Substitutions in an antibody Fv against a Marinicauda S4 domain protein

Target, an RNA-binding S4 domain-containing protein from Marinicauda: MPQALGIQPGHRRREGVSEAGLDKPSSQRCDLWLFRARFFKSRAAATRFVDAGHVRVDRFGQIQRIERASFAVRPADILIFVIGQTALRLRVEDLADRRGPAREAQALYERLDQTM

Starting Fv: VH: QVQLQESGAEVMKPGASVKISCKATGYSFTDTASEWMKQRPGGGLEYIGEIFPRLREIYYNEKFKGKATFTADTSSNTAYMQLSSLTSEDSAVYYCARLFNQREYWGQGTTLTVSS VL: DIELTQSPATLSVTPGDSVSLSCRASQSVSNKLHWYQQKSHEPPRLLIKYASTLESGIPSRFSGSGSGTDFTLSINSVETEDFGMYFCGQSYDGPITFGGGTKLEIK

Structure prediction before any mutation:
Amino acid sequence: MPQALGIQPGHRRREGVSEAGLDKPSSQRCDLWLFRARFFKSRAAATRFVDAGHVRVDRFGQIQRIERASFAVRPADILIFVIGQTALRLRVEDLADRRGPAREAQALYERLDQTM
Amino acid sequence: QVQLQESGAEVMKPGASVKISCKATGYSFTDTASEWMKQRPGGGLEYIGEIFPRLREIYYNEKFKGKATFTADTSSNTAYMQLSSLTSEDSAVYYCARLFNQREYWGQGTTLTVSS
Amino acid sequence: DIELTQSPATLSVTPGDSVSLSCRASQSVSNKLHWYQQKSHEPPRLLIKYASTLESGIPSRFSGSGSGTDFTLSINSVETEDFGMYFCGQSYDGPITFGGGTKLEIK
Repeated sequence: MPQALGIQPGHRRREGVSEAGLDKPSSQRCDLWLFRARFFKSRAAATRFVDAGHVRVDRFGQIQRIERASFAVRPADILIFVIGQTALRLRVEDLADRRGPAREAQALYERLDQTM
Repeated sequence: QVQLQESGAEVMKPGASVKISCKATGYSFTDTASEWMKQRPGGGLEYIGEIFPRLREIYYNEKFKGKATFTADTSSNTAYMQLSSLTSEDSAVYYCARLFNQREYWGQGTTLTVSS
Repeated sequence: DIELTQSPATLSVTPGDSVSLSCRASQSVSNKLHWYQQKSHEPPRLLIKYASTLESGIPSRFSGSGSGTDFTLSINSVETEDFGMYFCGQSYDGPITFGGGTKLEIK
């Protein structure tokens, strides 16, 4: 929900222009992205998971372990990790400005570990 | 190929309950939400809510709280919707839908007729 | 809940005509507006997602435009298989909601 009661002060603007495309960040904390993509029920759970070294990123063909939850993921990054019994390899398709409904969360990535 | 198969048409009496199923084949069931829609004669579509099995998250449209109950069986890749205390207002076609890898898939619909 | 108002209720056209269908939201839905086609006795079929992105397998004569509150589905050179009902739906806020539909019928 981008509109929250009491958040519209009337004369406060976000940094930059209010057009969505112009103000969109180019990267996002890995833990926040995983939380908003609905891989974890809480931000704290996502943070602990990433800080424990459970996520690898493939960026420009270079694979590395993410060592801090604050690592910035970007569109086109491929994230590799296991949740429960599910091994995941997914391409980041978009960044999120909120933890939206499931269909919005599912639109943030493409599963590369499954075939049609 | 991804397919959603709903259970067959139902004819029920007022006051009864019915359970509609939606079986998914061709991809991972646990990783996507099942959405449910109602369509009455005359064409209007209404969103009932959704269930996301991985995190056991359920959202009900306020209009359908107490009417609809969602469950899922991951071993059979089947989502269920139970409708309770049926009235003639519940006569409709019910659809399940799922989003997977940016593609939207719909079941064929389950026709429910509630009459004395 | 966000209301979606579609207009016109009915469009009567001849194959080969180009048409536009309108969907207006009671408040901004950003680009989270989707267009569906539904033929008799079939489930809805997604045509356009996120206002303007064509779903895989949908003919290029379909296109979508708009953002915020005012959205348009355009069909360039209507074909006989295009007749049926068209719905808009939003997934931005609250429960998903749908418009009342526009019936595209042969003149």

The site is rich in arginine and spans a helix (A102 to A107), loops (including R38 to K41, R98, R99 and Q114) and strands (I83, T86, L88 and Y109 to R111). Binder residues carry the prefix VH or VL, unprefixed residues belong to the target, and numbering is sequential along each chain. All structures and binding effects described here are computed, not measured.

Step 1 combines VH A33Y and VH E104Q. The alanine's backbone hydrogen-bonds to target Q106, and the glutamate forms a salt bridge with R103. The variant is predicted to bind more weakly than the starting design. In a shifted pose, the tyrosine lies against A102, R103 and Q106, while the glutamine only grazes R103. The lost charge pair may outweigh the added packing, though the two effects are not separated.

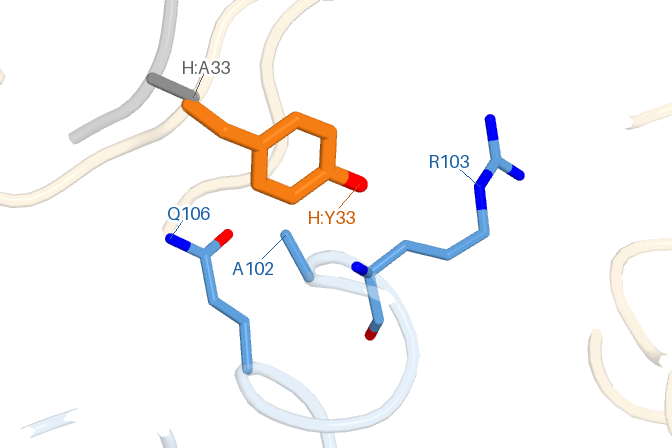
VH A33Y beside target A102, R103 and Q106, with the old side chain gray, the new one orange and target residues blue. Dashes in these pictures mark polar contacts in a single prediction; only those that persist from model to model count as bonds in the text.

Step 2 pairs VH L55D with VL Y92L. The leucine rests against target R38 and K41, and the tyrosine's backbone bonds to R98. Binding is expected to decrease relative to the running best. Both positions keep their backbone hydrogen bonds, but the aspartate gives up packing with R38. Nonpolar contact may suit this basic loop better than an added negative charge.

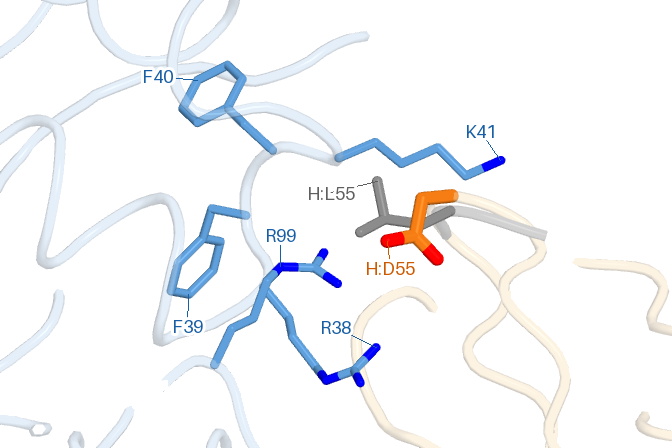
VH L55D with target R38 to K41 and R99.

Step 3 makes VH E104P alone, replacing a salt-bridge partner of target R103. Predicted recognition of the target is far poorer. No reliable pose emerges, so new contacts cannot be assigned. Proline removes the charge and may also distort CDR-H3.

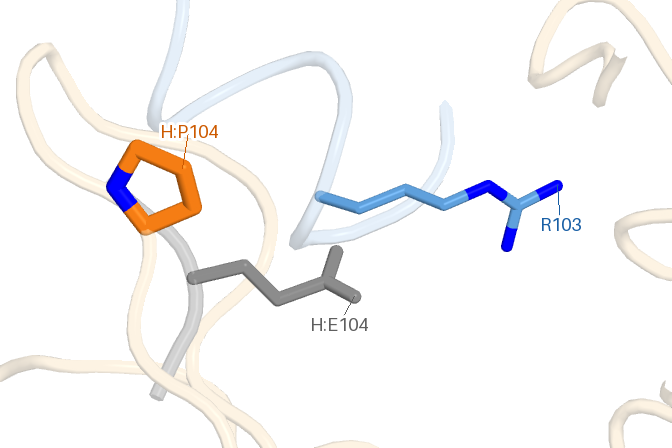
VH E104P with target R103.

Step 4 introduces VH F100I and VH E104D, where the phenylalanine contacts target Q114 and M116 and the glutamate pairs with R103. Together they likely make the Fv a much looser binder. Neither new residue holds a steady contact, the pose moves, and VH E35 also loses its bridge to R103. Aspartate may be too short despite its charge, although the lost aromatic ring could matter too.

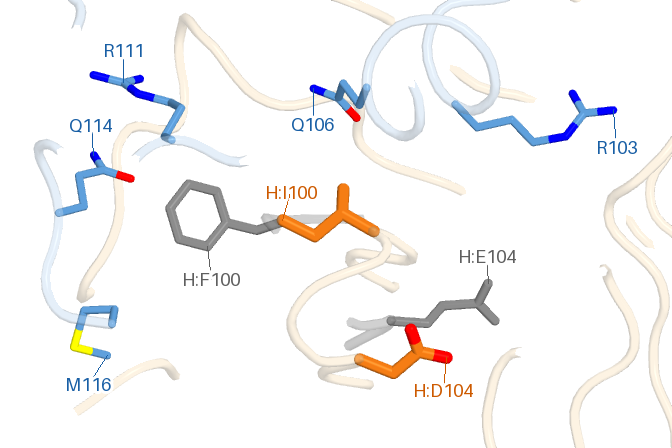
VH F100I and VH E104D with target R103, Q114 and M116.

Step 5 makes VH D31F in CDR-H1, replacing an aspartate that forms a salt bridge with target R111. The variant is predicted to bind much more tightly and replaces the starting design as the running best. The phenylalanine settles among F39, I83, T86 and L88, and its backbone hydrogen-bonds to Y109. Covering this largely nonpolar patch is probably worth more than a salt bridge competing with water.

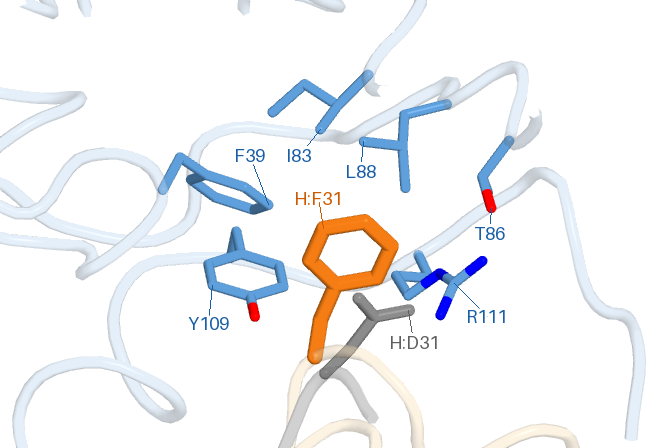
VH D31F with target F39, I83, T86, L88, Y109 and R111, the old binder laid onto the new pose.

Step 6 combines VH F100P and VL D93L. The phenylalanine contacts target Q114, while the aspartate has no steady partner. Binding is expected to fall sharply. The proline only brushes Q106, the leucine reaches R12, and VH F31 loses its bond to Y109. Proline may reshape CDR-H3 and disturb neighbouring contacts, but its share of the loss is not isolated.

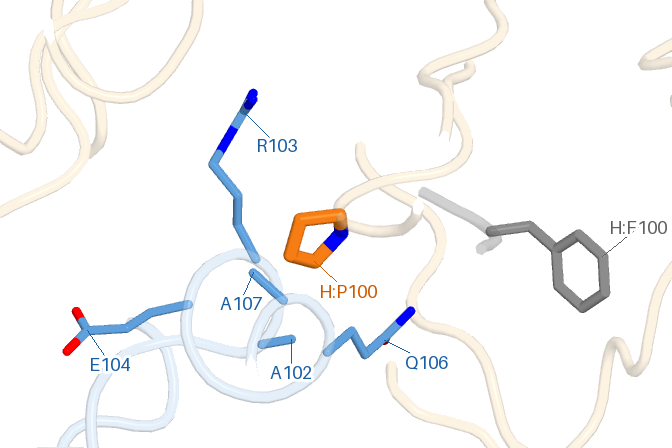
VH F100P with target R103, Q106 and A107, the old binder laid onto the new pose.

Step 7 joins VH T32F to VL Y92L. The threonine sits against target Q106, and the tyrosine both packs with and bonds to R98. Modelled recognition is much poorer. The new phenylalanine still meets Q106, but the leucine keeps only the backbone bond, the pose shifts, and VH F31 leaves I83. Added bulk next to VH F31 may unseat it, and the reduced R98 contact may contribute.

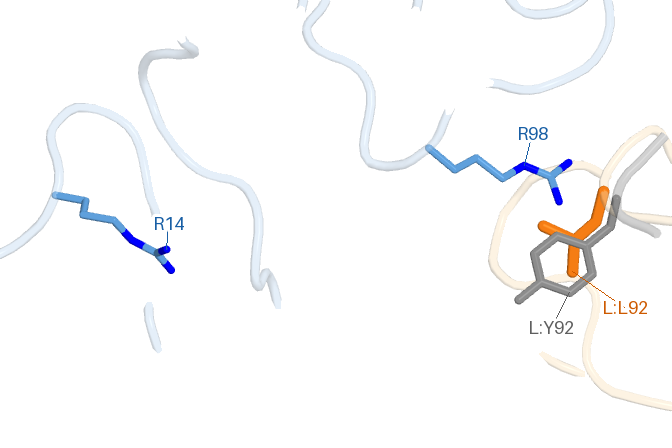
VL Y92L with target R14 and R98.

Step 8 makes VH E35W and VL S91K. Both original residues meet target R103, the glutamate through a salt bridge and the serine through packing. The pair likely makes the Fv a looser binder. The tryptophan lies against R103, the lysine hardly reaches it, and the bridge from VH E104 disappears. VH E50 forms a replacement bridge, but the surroundings of the arginine become less negative, which probably suits it less well.

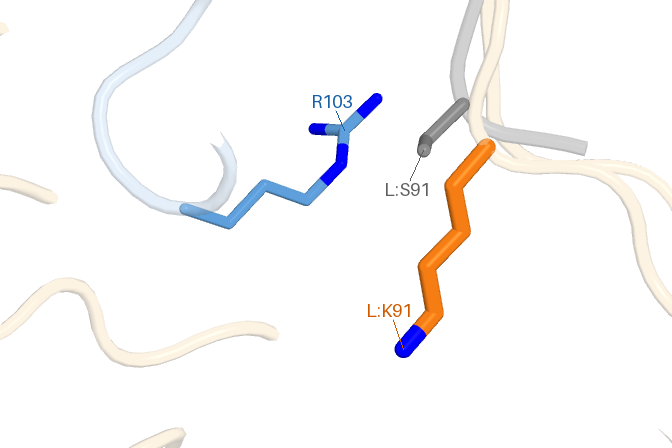
VL S91K with target R103.

Step 9 pairs VH F31Y with VL P95S. The phenylalanine covers target F39, I83, T86 and L88, and the proline makes no stable contact. The variant is predicted to bind far more weakly. The pose shifts, the tyrosine keeps the other contacts but loses I83, and the serine finds no partner. A hydroxyl may fit the nonpolar patch poorly, or removing the proline may loosen CDR-L3.

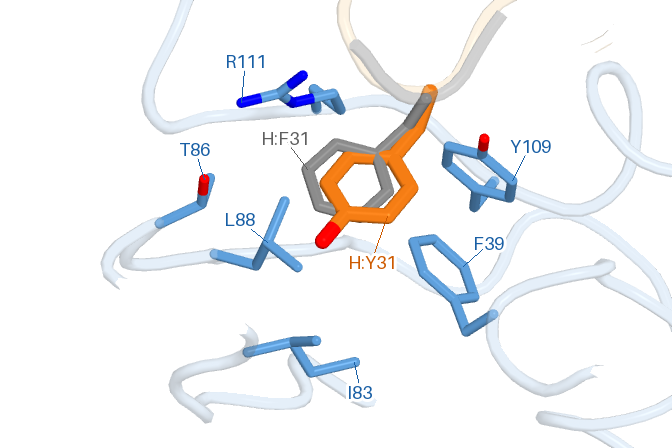
VH F31Y with target F39, I83, T86, L88 and Y109.

Step 10 introduces VH F31D and VH L55D. The phenylalanine occupies the same patch, and the leucine lies along target R38, F40 and K41. Binding is expected to decrease greatly. VH D31 regains the bridge to R111 but leaves the patch, and VH D55 retains only K41. The result agrees with steps 2 and 5 in suggesting that both positions prefer nonpolar side chains.

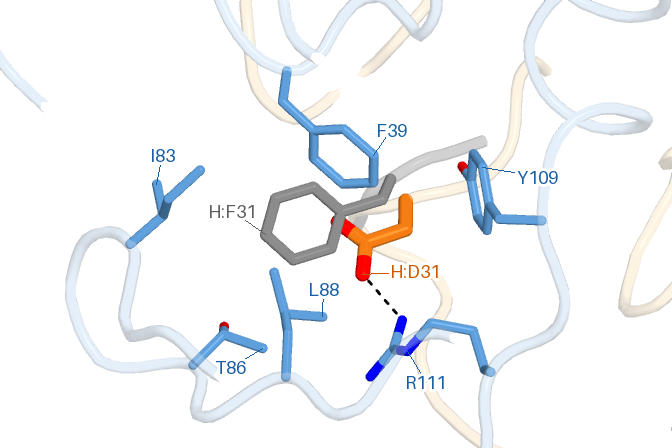
VH F31D with target F39, I83, T86, L88 and R111.

Step 11 makes VH R56K and VH I58Y, at positions that only skim target K41 and Q3, respectively. Predicted recognition is about unchanged, and the substitutions are not carried forward. The lysine remains marginal to K41 and the tyrosine has no steady contact, which suggests that both positions are peripheral.

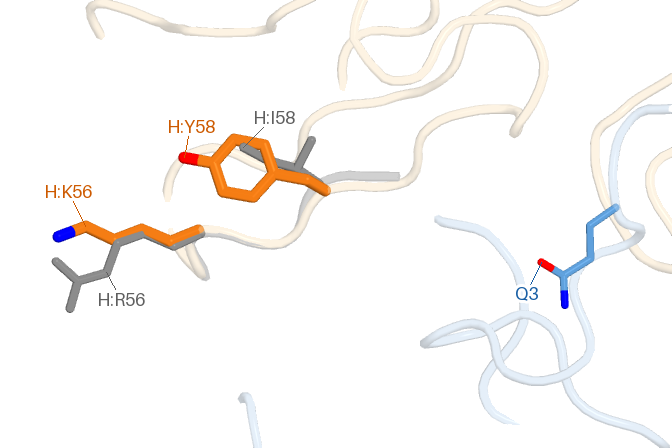
VH I58Y and VH R56K with target Q3.

Step 12 makes VH Y59S alone, replacing a tyrosine in faint contact with target I7. This likely makes the Fv a much looser binder. The serine has no steady partner, the pose shifts, and CDR-H1 loses packing with Q106, Q114 and T115. The direct contact does not explain so large an effect. The ring may instead support the shape of the binding surface.

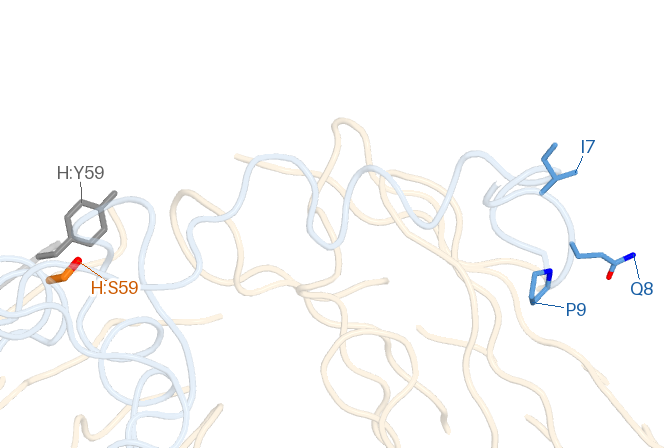
VH Y59S with target I7, Q8 and P9.

Step 13 makes VH Q102I. The glutamine rests on target A107 and hydrogen-bonds to the backbone of A107 and Y109. Against the running best, the variant is predicted to bind far more weakly. The isoleucine contacts E110 instead, and VH F31 loses its bond to Y109. The amide probably satisfies backbone groups where the target helix ends, which a hydrocarbon side chain cannot do.

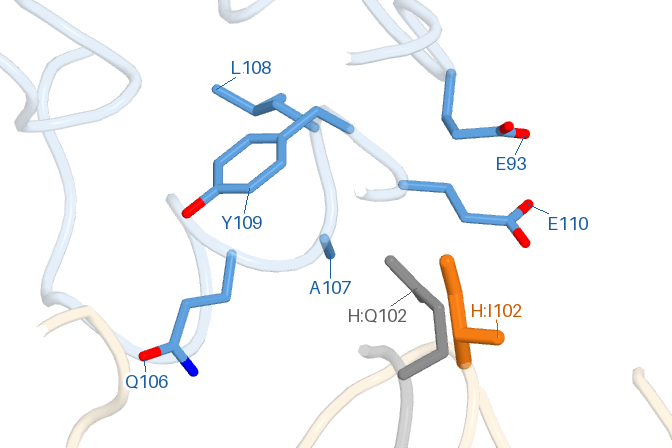
VH Q102I with target A107, Y109 and E110.

Step 14 combines VH T32N and VH R54S. The threonine contacts target Q106, and the arginine hydrogen-bonds to the backbone of F39. Binding is expected to increase, and this variant becomes the running best. The asparagine scarcely meets Q106 and the serine has no steady contact, but in the shifted pose VH T30 packs against T86 and hydrogen-bonds to R111. Removing a bulky cation near a basic surface may allow this seating, although neither substitution can be credited alone.

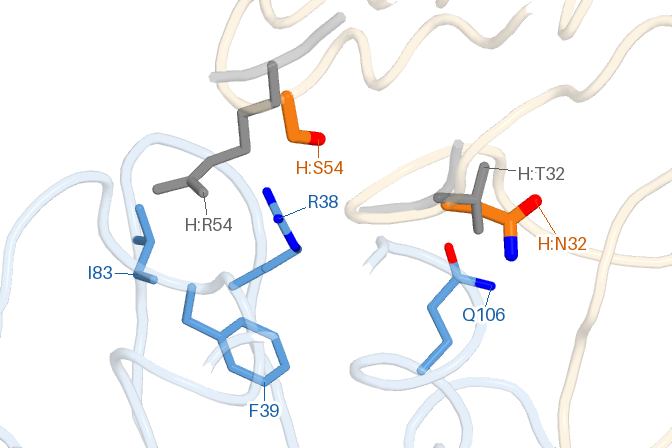
VH R54S and VH T32N with target R38, F39, I83 and Q106.

Step 15 pairs VH F31D with VH L55N. The phenylalanine still covers the nonpolar patch, and the leucine now spans target R38 to K41. Computed recognition is far poorer. The pose moves and the aspartate only grazes T86 and R111, while the asparagine hydrogen-bonds to R38 and K41 without the leucine's packing. Polar contacts again appear unable to replace nonpolar ones here.

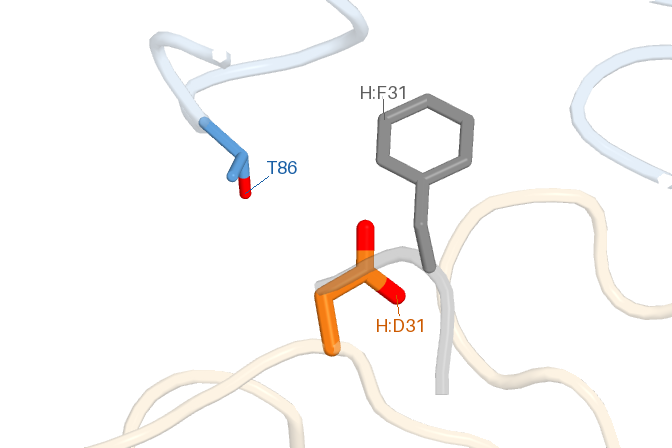
VH F31D with target T86, the old binder laid onto the new pose.

Step 16 makes VH F52L, replacing a ring that contacts target R38 and A102. The Fv is likely neither tighter nor looser, so the running best keeps its phenylalanine. The leucine retains R38, VH T30 loses its contacts with T86 and R111, and VH N32 and VH F100 gain packing. A smaller nonpolar side chain seems sufficient, perhaps because these changes offset one another.

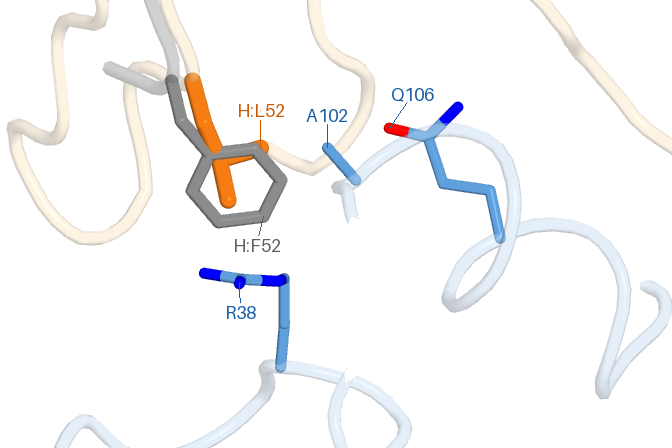
VH F52L with target R38, A102 and Q106.

The best design overall carries VH D31F, VH T32N and VH R54S. It is predicted to bind far more tightly than the starting Fv, and its interface is modelled with confidence.

Final Fv: VH: QVQLQESGAEVMKPGASVKISCKATGYSFTFNASEWMKQRPGGGLEYIGEIFPSLREIYYNEKFKGKATFTADTSSNTAYMQLSSLTSEDSAVYYCARLFNQREYWGQGTTLTVSS VL: DIELTQSPATLSVTPGDSVSLSCRASQSVSNKLHWYQQKSHEPPRLLIKYASTLESGIPSRFSGSGSGTDFTLSINSVETEDFGMYFCGQSYDGPITFGGGTKLEIK

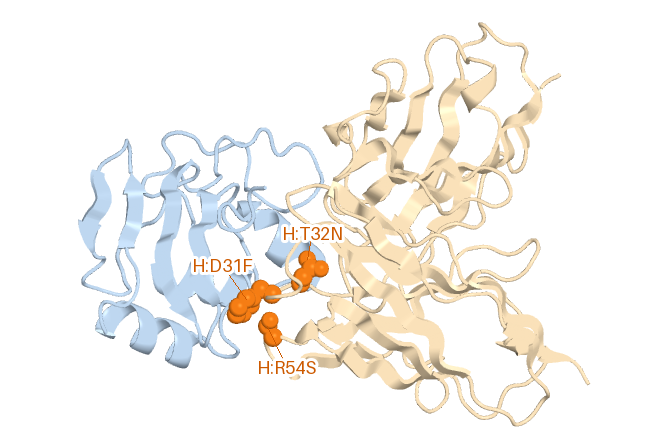
The final complex, with the target pale blue, the binder pale orange and side chains that differ from the start as orange spheres.

Against this target, the predictions most clearly favor phenylalanine at VH 31, covering F39, I83, T86 and L88, and glutamine at VH 102, bonding to the backbone of A107 and Y109. They also favor glutamates at VH 35 and VH 104 to pair with R103, leucine at VH 55 along the R38 to K41 loop, and tyrosine at VH 59 despite its slight contact. Phenylalanine is preferred at VH 100 near Q114, although the evidence there, as at VH 35 and VH 55, comes only from paired substitutions. VH N32 and VH S54 are favored together, while VH 52, VH 56 and VH 58 tolerate the changes tried. The predictions disfavor polar replacements at the nonpolar contacts, proline at VH 100 or VH 104, and changes that shorten or neutralize the acidic partners of R103. Although the site is basic, they reward negative charge at particular positions, and an acid in place of good nonpolar packing is expected to weaken binding.